# Mutating a minibinder against bacterial cytidine deaminase

The starting design was an 85-residue minibinder that laid three strands and its C-terminal loop against a bacterial cytidine deaminase.

Target sequence: MLEERQRLLVDMARDAIRTRYSAGRHHVGCALVTRSGRIYTGVHLECTIGRITVCAEAVAIGAAATAGDAASIAAIVAVRQQGPDDPEPRIVSPCGMCREMIADYAPDAEIIVPGPDGARIASVQTLLPERYSRS

Starting design: QEEEWYLYKLKFEYQGKEATIYFQALFKNDKIVDYNIIMMIGIDDAKMKVTLKKEGDKKYLLIDLEFSDGETKTFKSYKGYKVIQ

A model of the two together, with the target as the first chain:
């Protein structure tokens, strides 16, 4: 069950995508919070060439990085909006590429993901077991 | 003391429609040292000035907004939210 601070972060992710929803371009919103409490948001970027589509998490992490704040990410969540009138964009798990980015930039962050009672908190270690390395 | 960010949400009517602004303010030693708008919903643009005020033993933020058409609105906010533990 989510704490109030975590529900606020989900609400921020929902409002981020609601204000920018665009069929075929923006369907997913993300919010993250740093250890100092600063919030960054992002929306996913759908592209004609699907392999260069950018996850909302990558956009939000990029905003934090541009601000010099990516090393301190404490929590992150993404939500998907089903259509322009979706009243409650649903929490989604990060895709595999975003799990790799979170492992690199925010290995200790709480990741809000779907759960049996709506949502749960995961670590990137549980979402990306036996992570690839060149050792 | 360390710097801490607090979240603020303003809901109001603008041009006959509901508008919302989320902003954060950074506090250090009882002073605002930075602030920024995170999102605007229902409005395209606004300039914001945030000032920390004290009246008696109460502290609050005075938020002055100026919209692109020159209209202004002023708000008092006594409560910010922490999004971090």
């Amino acid at each position: 069950m989510l704490e109030e601070r975590q529900r606020l972060l989900v609400d921020m992710a929902r409002d981020a995508i609601r204000t920018r929803y665009s069929a075929g371009r923006h369907h997913v919103g993300c919010a993250l919070v740093t250890r100092s409490g600063r919030i960054y948001t992002g929306v996913h970027l759908e592209c004609t060439i699907g392999r260069i589509t950018v996850c909302a998490e990558a956009v939000a992490i990029g905003a934090a990085a541009t601000a010099g704040d990516a090393a301190s990410i404490a929590a992150i969540v993404a939500v998907r909006q089903q259509g322009p009138d979706d009243p409650e964009p649903r929490i989604v798990s990060p895709c595999g590429m975003c799990r790799e980015m979170i492992a690199d930039y925010a290995p200790d962050a709480e990741i809000i993901v779907p759960g049996p009672d709506g949502a749960r908190i995961a670590s990137v270690q549980t979402l990306l077991p036996e992570r690839y390395s060149r050792s | 003391q360390e710097e801490e960010w607090y979240l603020y949400k303003l809901k109001f009517e603008y041009q006959g429609k509901e508008a919302t602004i989320y902003f954060q303010a950074l506090f250090k030693n009882d002073k605002i040292v930075d602030y920024n708008i995170i999102m605007m919903i229902g409005i395209d643009d606004a300039k914001m000035k945030v000032t920390l005020k004290k009246e008696g033993d109460k502290k609050y933020l005075l938020i002055d907004l100026e919209f692109s058409d020159g209209e202004t609105k002023t708000f008092k906010s006594y409560k910010g939210y922490k999004v971090i533990q």

The binder's first strand placed Trp5 on target Ser36, Gly37 and Arg38, and Leu7 on target Met12 and Ile39. From the second strand, Gln24 hydrogen-bonded to the backbone of target Gly37 and Ile39. Binder Tyr22, Ile38, Met39 and Ile41 covered the target helix from Met12 to Thr19. In the loop, Tyr81 and Val83 to Gln85 lay across that helix's beginning and the neighboring target strands.

All structures and binding effects here were computed from predicted interfaces, and none was measured. Each step mutated the best binder so far, called the current lead, and was compared with it.

## Step 1: leucine 7 to lysine, glutamine 24 to tyrosine, glutamine 85 to glutamate

Predicted binding fell sharply, and the starting design remained the current lead. The variant could not be placed reliably on the target. Lys7 put a charge where leucine had met nonpolar target Met12 and Ile39, and Tyr24 removed an amide that bonded to the target backbone. Either could be costly, but their effects were not separable here.

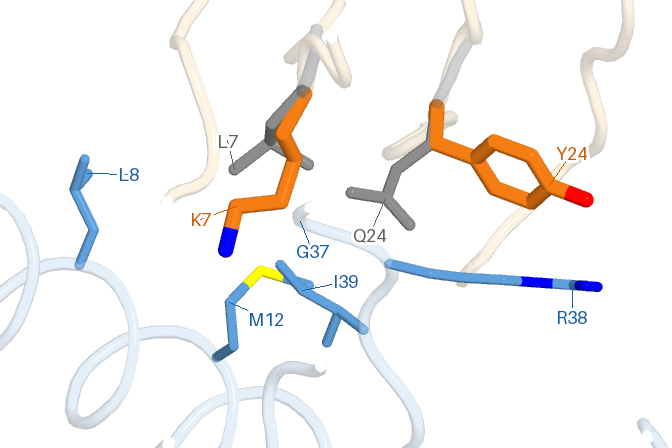
Glutamine 24 to tyrosine and leucine 7 to lysine, laid onto the earlier pose near target Met12, Arg38 and Ile39, with old side chains gray, new ones orange and target residues blue. In every panel, a dashed line is a polar contact in that particular model; a bond that most other predictions lack is treated as absent in the text.

## Step 2: methionine 39 to glutamine, isoleucine 63 to valine, valine 83 to methionine

These mutations were expected to help, and the variant became the current lead. Val83 had touched target Leu9, Val33 and Ile39, whereas the longer Met83 reached Arg5, Leu8, Leu9 and Ile39, a mostly nonpolar patch. Gln39 stayed on the target helix and added hydrogen bonds to the backbone of Met12 and Ala16. Position 63 made no lasting contact. Binder Lys79 also gained a salt bridge to target Glu4, while Trp5 left target Ser36. No single mutation could yet be credited.

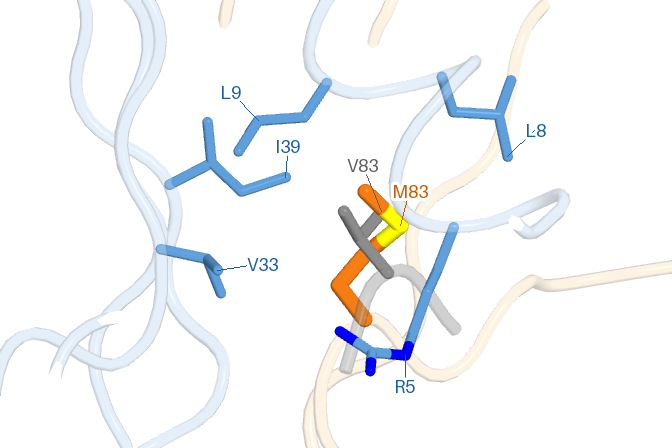
Valine 83 to methionine among target Arg5, Leu8, Leu9, Val33 and Ile39.

## Step 3: glutamine 24 to tyrosine

Alone, this mutation greatly reduced predicted binding and was dropped. Gln24 had bonded to the backbone of target Gly37 and Ile39 and rested against Arg38, but Tyr24 held no contact. An amide can both donate and accept hydrogen bonds along a strand's edge, which the bulky ring apparently could not reproduce.

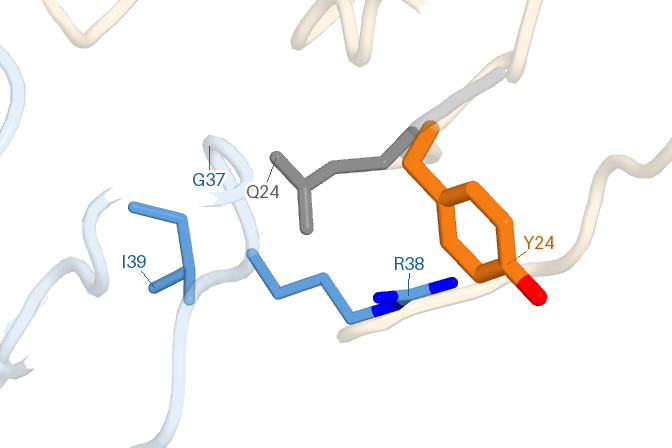
Glutamine 24 to tyrosine beside target Gly37, Arg38 and Ile39.

## Step 4: methionine 83 to lysine

Lysine was expected to hurt badly, so Met83 stayed. No dependable binding arrangement emerged. Although the two side chains have similar reach, lysine would bring a positive charge among target Leu8, Leu9 and Ile39 and close to Arg5, probably a poor environment for it.

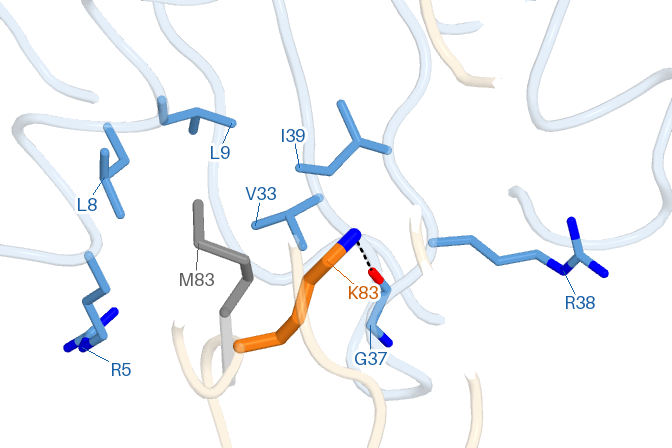
Methionine 83 to lysine near target Arg5, Leu8, Leu9 and Ile39.

## Step 5: glutamine 85 to tyrosine

Predicted binding was reduced, and the mutation was set aside. Tyr85 leaned on target Arg5 as glutamine had, and binder Leu7 added a contact with target Leu8. The contacts did not explain the decline.

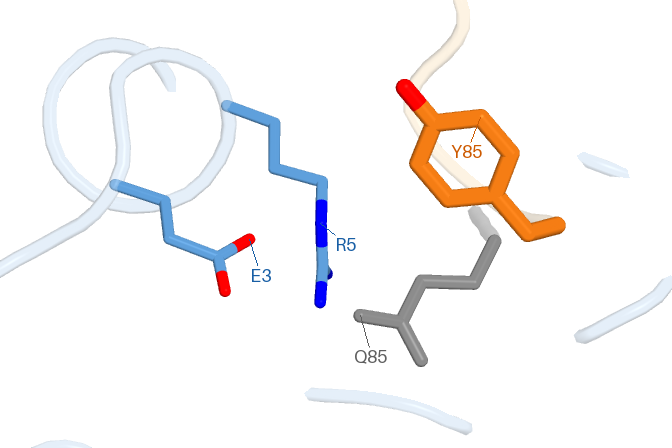
Glutamine 85 to tyrosine beside target Glu3 and Arg5.

## Step 6: tyrosine 22 to alanine, lysine 79 to glutamate, isoleucine 84 to valine

The combination left predicted binding about unchanged and was not kept. Ala22 still touched target Met12 but lost tyrosine's hydrogen bond to Asp15, and Glu79 gave up the salt bridge to target Glu4. Val84 matched isoleucine's contacts with target Val33, Arg35 and Gly37. The two lost polar links seemed dispensable, although binder Trp5 regained its backbone bond to target Ser36, which may have compensated.

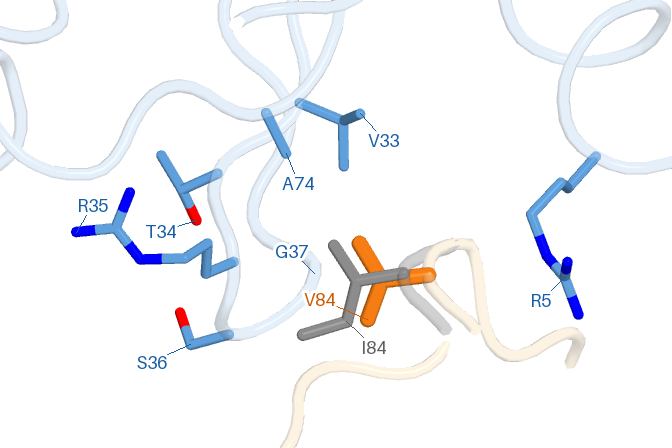
Isoleucine 84 to valine near target Val33, Arg35 and Gly37.

## Step 7: tyrosine 6 to leucine, asparagine 36 to aspartate, isoleucine 84 to valine

Predicted binding improved, and all three mutations entered the current lead. Asn36 had only grazed target Arg38, whereas the negatively charged Asp36 formed a salt bridge with it. Binder Gln24 gained a hydrogen bond to the same arginine. Position 6 stayed off the interface and Val84 kept the old contacts, so the charge pair was the likeliest cause, though it was not tested alone.

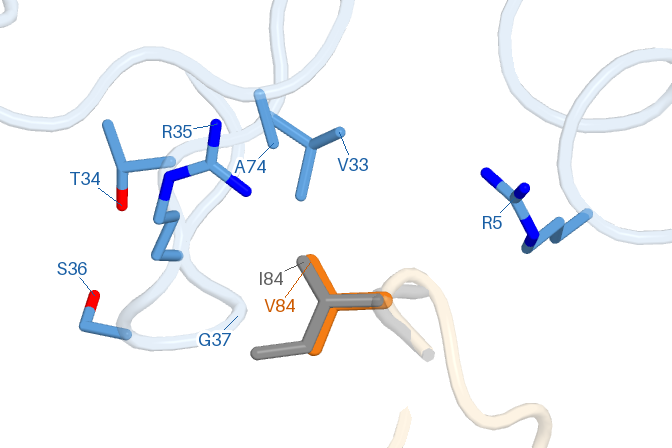
Isoleucine 84 to valine against target Val33, Arg35 and Gly37.

## Step 8: phenylalanine 23 to leucine, tyrosine 81 to threonine, methionine 83 to leucine

A large drop in predicted binding ruled this variant out. The short Thr81 kept target Leu8 but lost Glu4, and the branched Leu83 traded target Leu9 for Val33. Binder Gln24 also lost its bond to target Arg38. A poorer fit of the loop was plausible, but position 23, which did not contact the target, might have affected the binder's own fold.

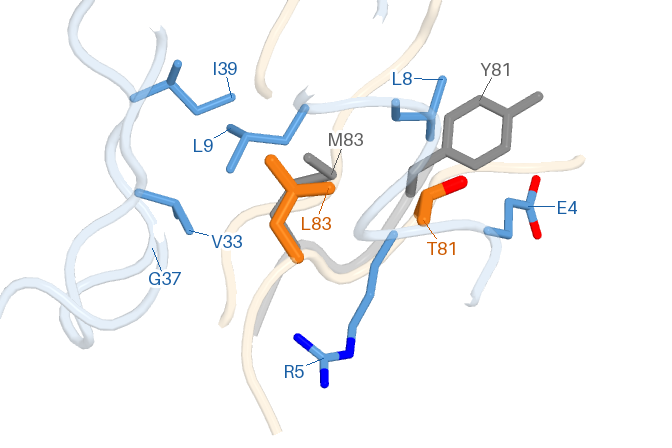
Methionine 83 to leucine and tyrosine 81 to threonine near target Glu4, Leu8, Leu9 and Ile39.

## Step 9: glutamine 39 to leucine, lysine 79 to asparagine, tyrosine 81 to leucine

These mutations were expected to make little difference and were not adopted. Leu39 exchanged glutamine's backbone hydrogen bond for packing across target Met12, Asp15, Ala16 and Thr41. Leu81 retained target Glu4 and Leu8 and added Arg5. Asn79 lost the salt bridge to target Glu4, again without a net penalty. Nonpolar packing seemed an adequate substitute in this combination.

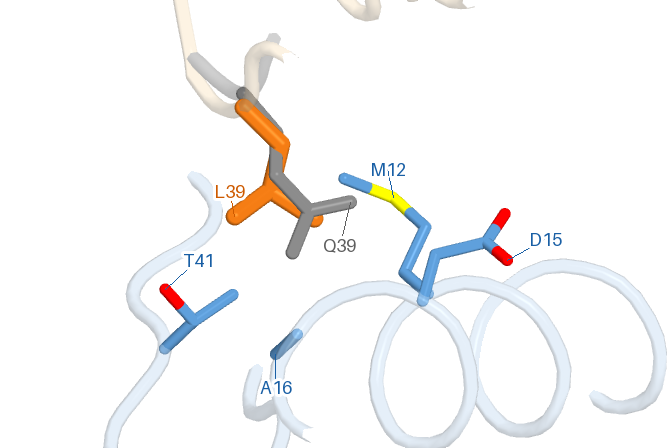
Glutamine 39 to leucine beside target Met12, Asp15, Ala16 and Thr41.

## Step 10: tryptophan 5 to phenylalanine, aspartate 36 to isoleucine, isoleucine 38 to arginine

Predicted binding was much reduced, and the current lead stood. Phe5 preserved tryptophan's contacts with target Gly37 and Arg38, but Ile36 lost the salt bridge to that arginine. The binder's new Arg38 left target Met12 and sat close to the target's own Arg38. Replacing an attraction with a repulsion probably accounted for much of the loss.

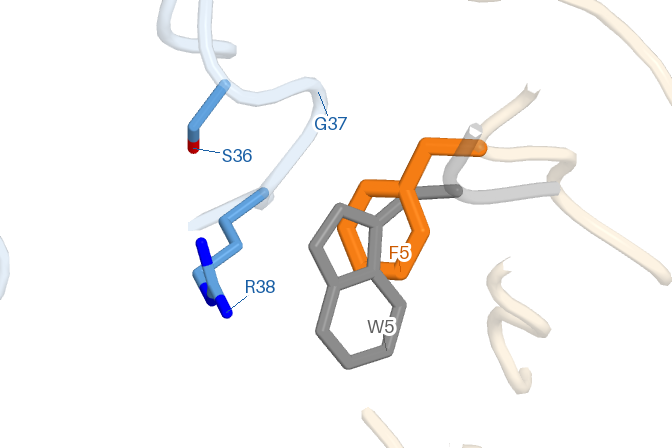
Tryptophan 5 to phenylalanine near target Ser36, Gly37 and Arg38.

## Step 11: glutamine 85 to histidine

Histidine left predicted binding essentially level, so Gln85 was retained. His85 kept the contact with target Arg5 and added a hydrogen bond to it. At the chain's end, such a bond may do little more than replace one with water.

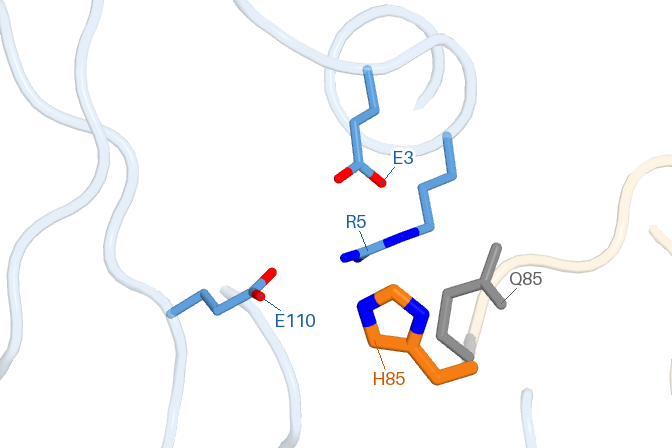
Glutamine 85 to histidine near target Glu3, Arg5 and Glu110.

## Step 12: isoleucine 41 to valine

This mutation was expected to help and was carried into the current lead. Ile41 had touched target Asp15 and Thr19, while Val41 touched only Asp15. Elsewhere, binder Lys9 formed a salt bridge with target Asp11. The smaller side chain may have let the sheet settle more comfortably against the helix.

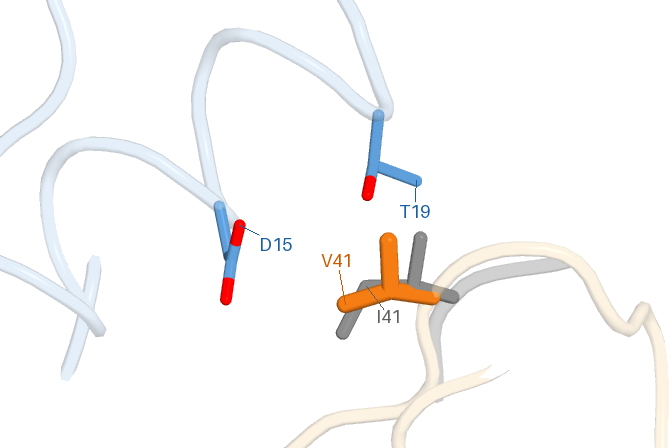
Isoleucine 41 to valine beside target Asp15 and Thr19.

## Step 13: glutamine 24 to lysine, glutamine 39 to histidine, valine 84 to leucine

Predicted binding dropped steeply, and the variant was discarded. Its position on the target was too uncertain to assign contacts. Both glutamines had bonded to the target backbone, and Lys24 would also bring a positive charge beside target Arg38. The share due to Leu84 was unknown.

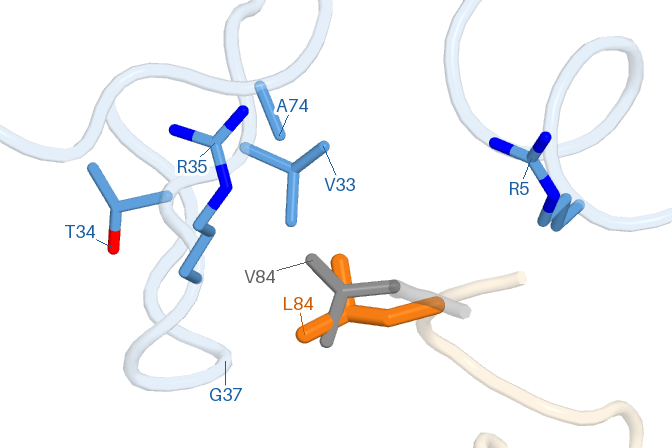
Valine 84 to leucine near target Val33, Arg35 and Gly37.

## Step 14: glutamine 39 to histidine

By itself, histidine was expected to hurt, and Gln39 stayed. His39 touched target Met12, Ala16 and Thr41 but lost the backbone bond to Met12 and the contact with Asp15. The salt bridge from binder Lys9 to target Asp11 also disappeared. Since leucine had been tolerated in step 9 without that hydrogen bond, the rigid ring's fit was the likelier problem.

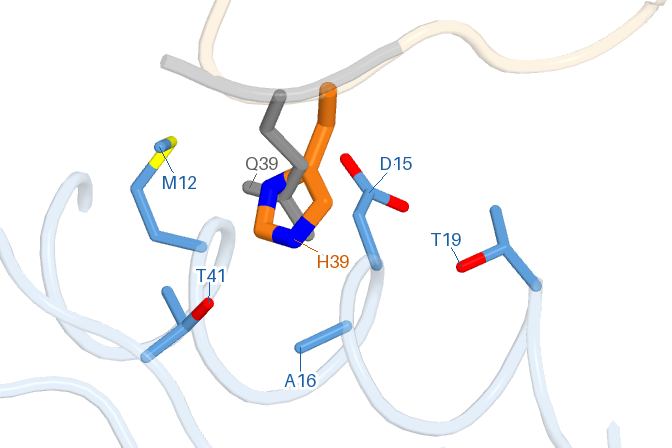
Glutamine 39 to histidine near target Met12, Asp15, Ala16 and Thr41.

## Step 15: tyrosine 81 to aspartate

Aspartate reduced predicted binding and was not kept. Tyr81 had spanned target Glu4 and Leu8, but Asp81 touched only Leu8, and binder Lys9 and Lys79 both lost their salt bridges. A short, acidic side chain probably covered the leucine poorly and sat uneasily near the target's glutamate.

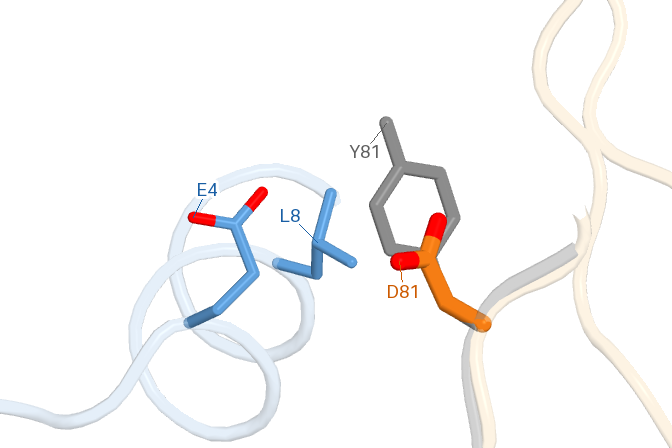
Tyrosine 81 to aspartate beside target Glu4 and Leu8.

## Step 16: glutamine 24 to aspartate, isoleucine 38 to threonine, lysine 79 to arginine

Together these were expected to hurt, and the current lead was unchanged. Asp24 formed a salt bridge with target Arg38 but lost the backbone bonds to Gly37 and Ile39. Thr38 still touched target Met12 and added Ile39, while Arg79 preserved the bridge to target Glu4. The new charge pair apparently could not repay the lost backbone bonds, though the more polar Thr38 may have contributed.

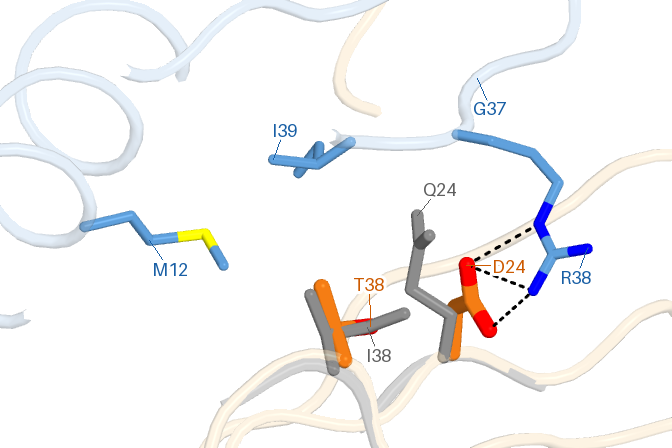
Glutamine 24 to aspartate and isoleucine 38 to threonine near target Met12, Gly37, Arg38 and Ile39.

## Step 17: valine 41 to alanine

Predicted binding held about steady, and Val41 was retained. Ala41 still touched target Asp15. Binder Ile38 picked up target Ile39, while binder Gln39 lost target Asp15. As in step 12, this position seemed to need little bulk.

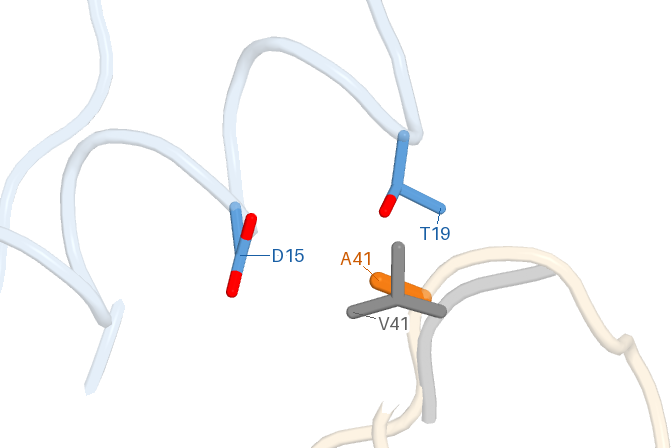
Valine 41 to alanine beside target Asp15 and Thr19.

## Step 18: tryptophan 5 to isoleucine, glutamine 24 to tryptophan, glutamine 39 to lysine

The trio was expected to hurt severely and was dropped. Ile5 left target Gly37 and Arg38 and merely brushed Ser36. Trp24 held none of glutamine's contacts, and Lys39 only skimmed target Ala16 and Thr19. Binder Asp36 also lost its salt bridge to target Arg38. All three strands loosened, so the loss could not be assigned to one mutation.

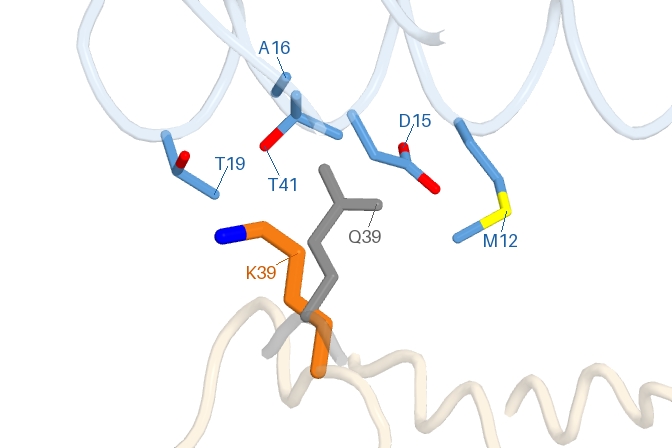
Glutamine 39 to lysine near target Met12, Asp15, Ala16 and Thr19.

## Step 19: methionine 83 to valine

Restoring the original valine cut predicted binding sharply, so Met83 was kept. Val83 touched target Val33, Gly37 and Ile39 but no longer reached Arg5, Leu8 or Leu9, and binder Lys79 lost its bridge to target Glu4. This suggested that methionine's reach tied the target's helix and strand together, and that it had contributed to the gain in step 2.

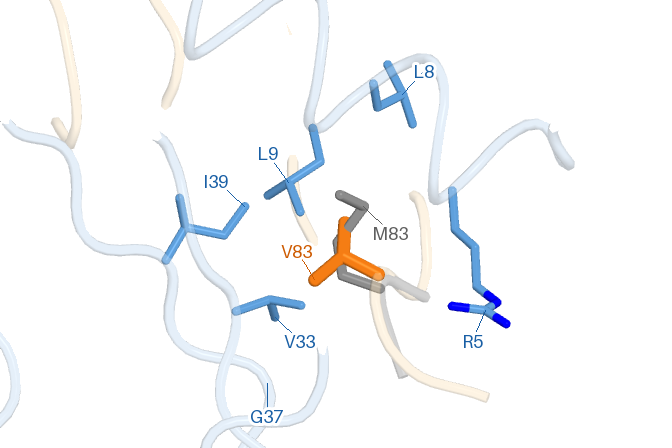
Methionine 83 to valine among target Leu8, Leu9, Val33, Gly37 and Ile39.

## The final design

The best design came from step 12. It differed from the start by Leu6, Asp36, Gln39, Val41, Val63, Met83 and Val84. Its predicted binding was greatly improved, and its interface was modelled with confidence.

Final design: QEEEWLLYKLKFEYQGKEATIYFQALFKNDKIVDYDIIQMVGIDDAKMKVTLKKEGDKKYLLVDLEFSDGETKTFKSYKGYKMVQ

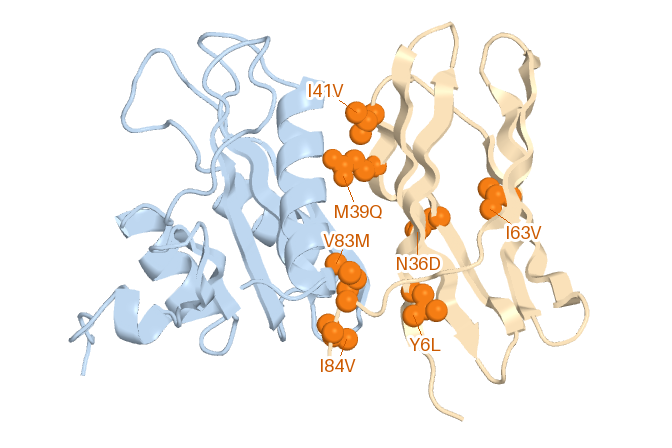
The final complex, with the target pale blue, the binder pale orange and side chains that differ from the start as orange spheres.

## What this target wants

The predictions most clearly favored two binder residues. Position 83 wanted a long, flexible, nonpolar methionine spanning target Leu8, Leu9 and Ile39. Position 24 wanted glutamine, whose amide bonded to the backbone of target Gly37 and Ile39, and every variant replacing it fared worse.

Around these, the predictions favored aspartate at binder position 36 opposite target Arg38, a small residue at 41, and glutamine or possibly leucine at 39. Tyrosine, or perhaps leucine, suited position 81 over target Leu8. Binder Trp5, Leu7, Ile38 and Val84 supplied further packing, though none was tested alone. The hydrogen bond from binder Tyr22 and the salt bridge from Lys79 appeared less important.

The predictions argued against lysine or valine at binder position 83, aromatic rings at 24, histidine at 39, aspartate at 81, tyrosine at 85 and, less directly, positive charge near target Arg38. Added hydrogen bonds or salt bridges did not guarantee better predicted binding, particularly when they displaced bonds to the target's backbone.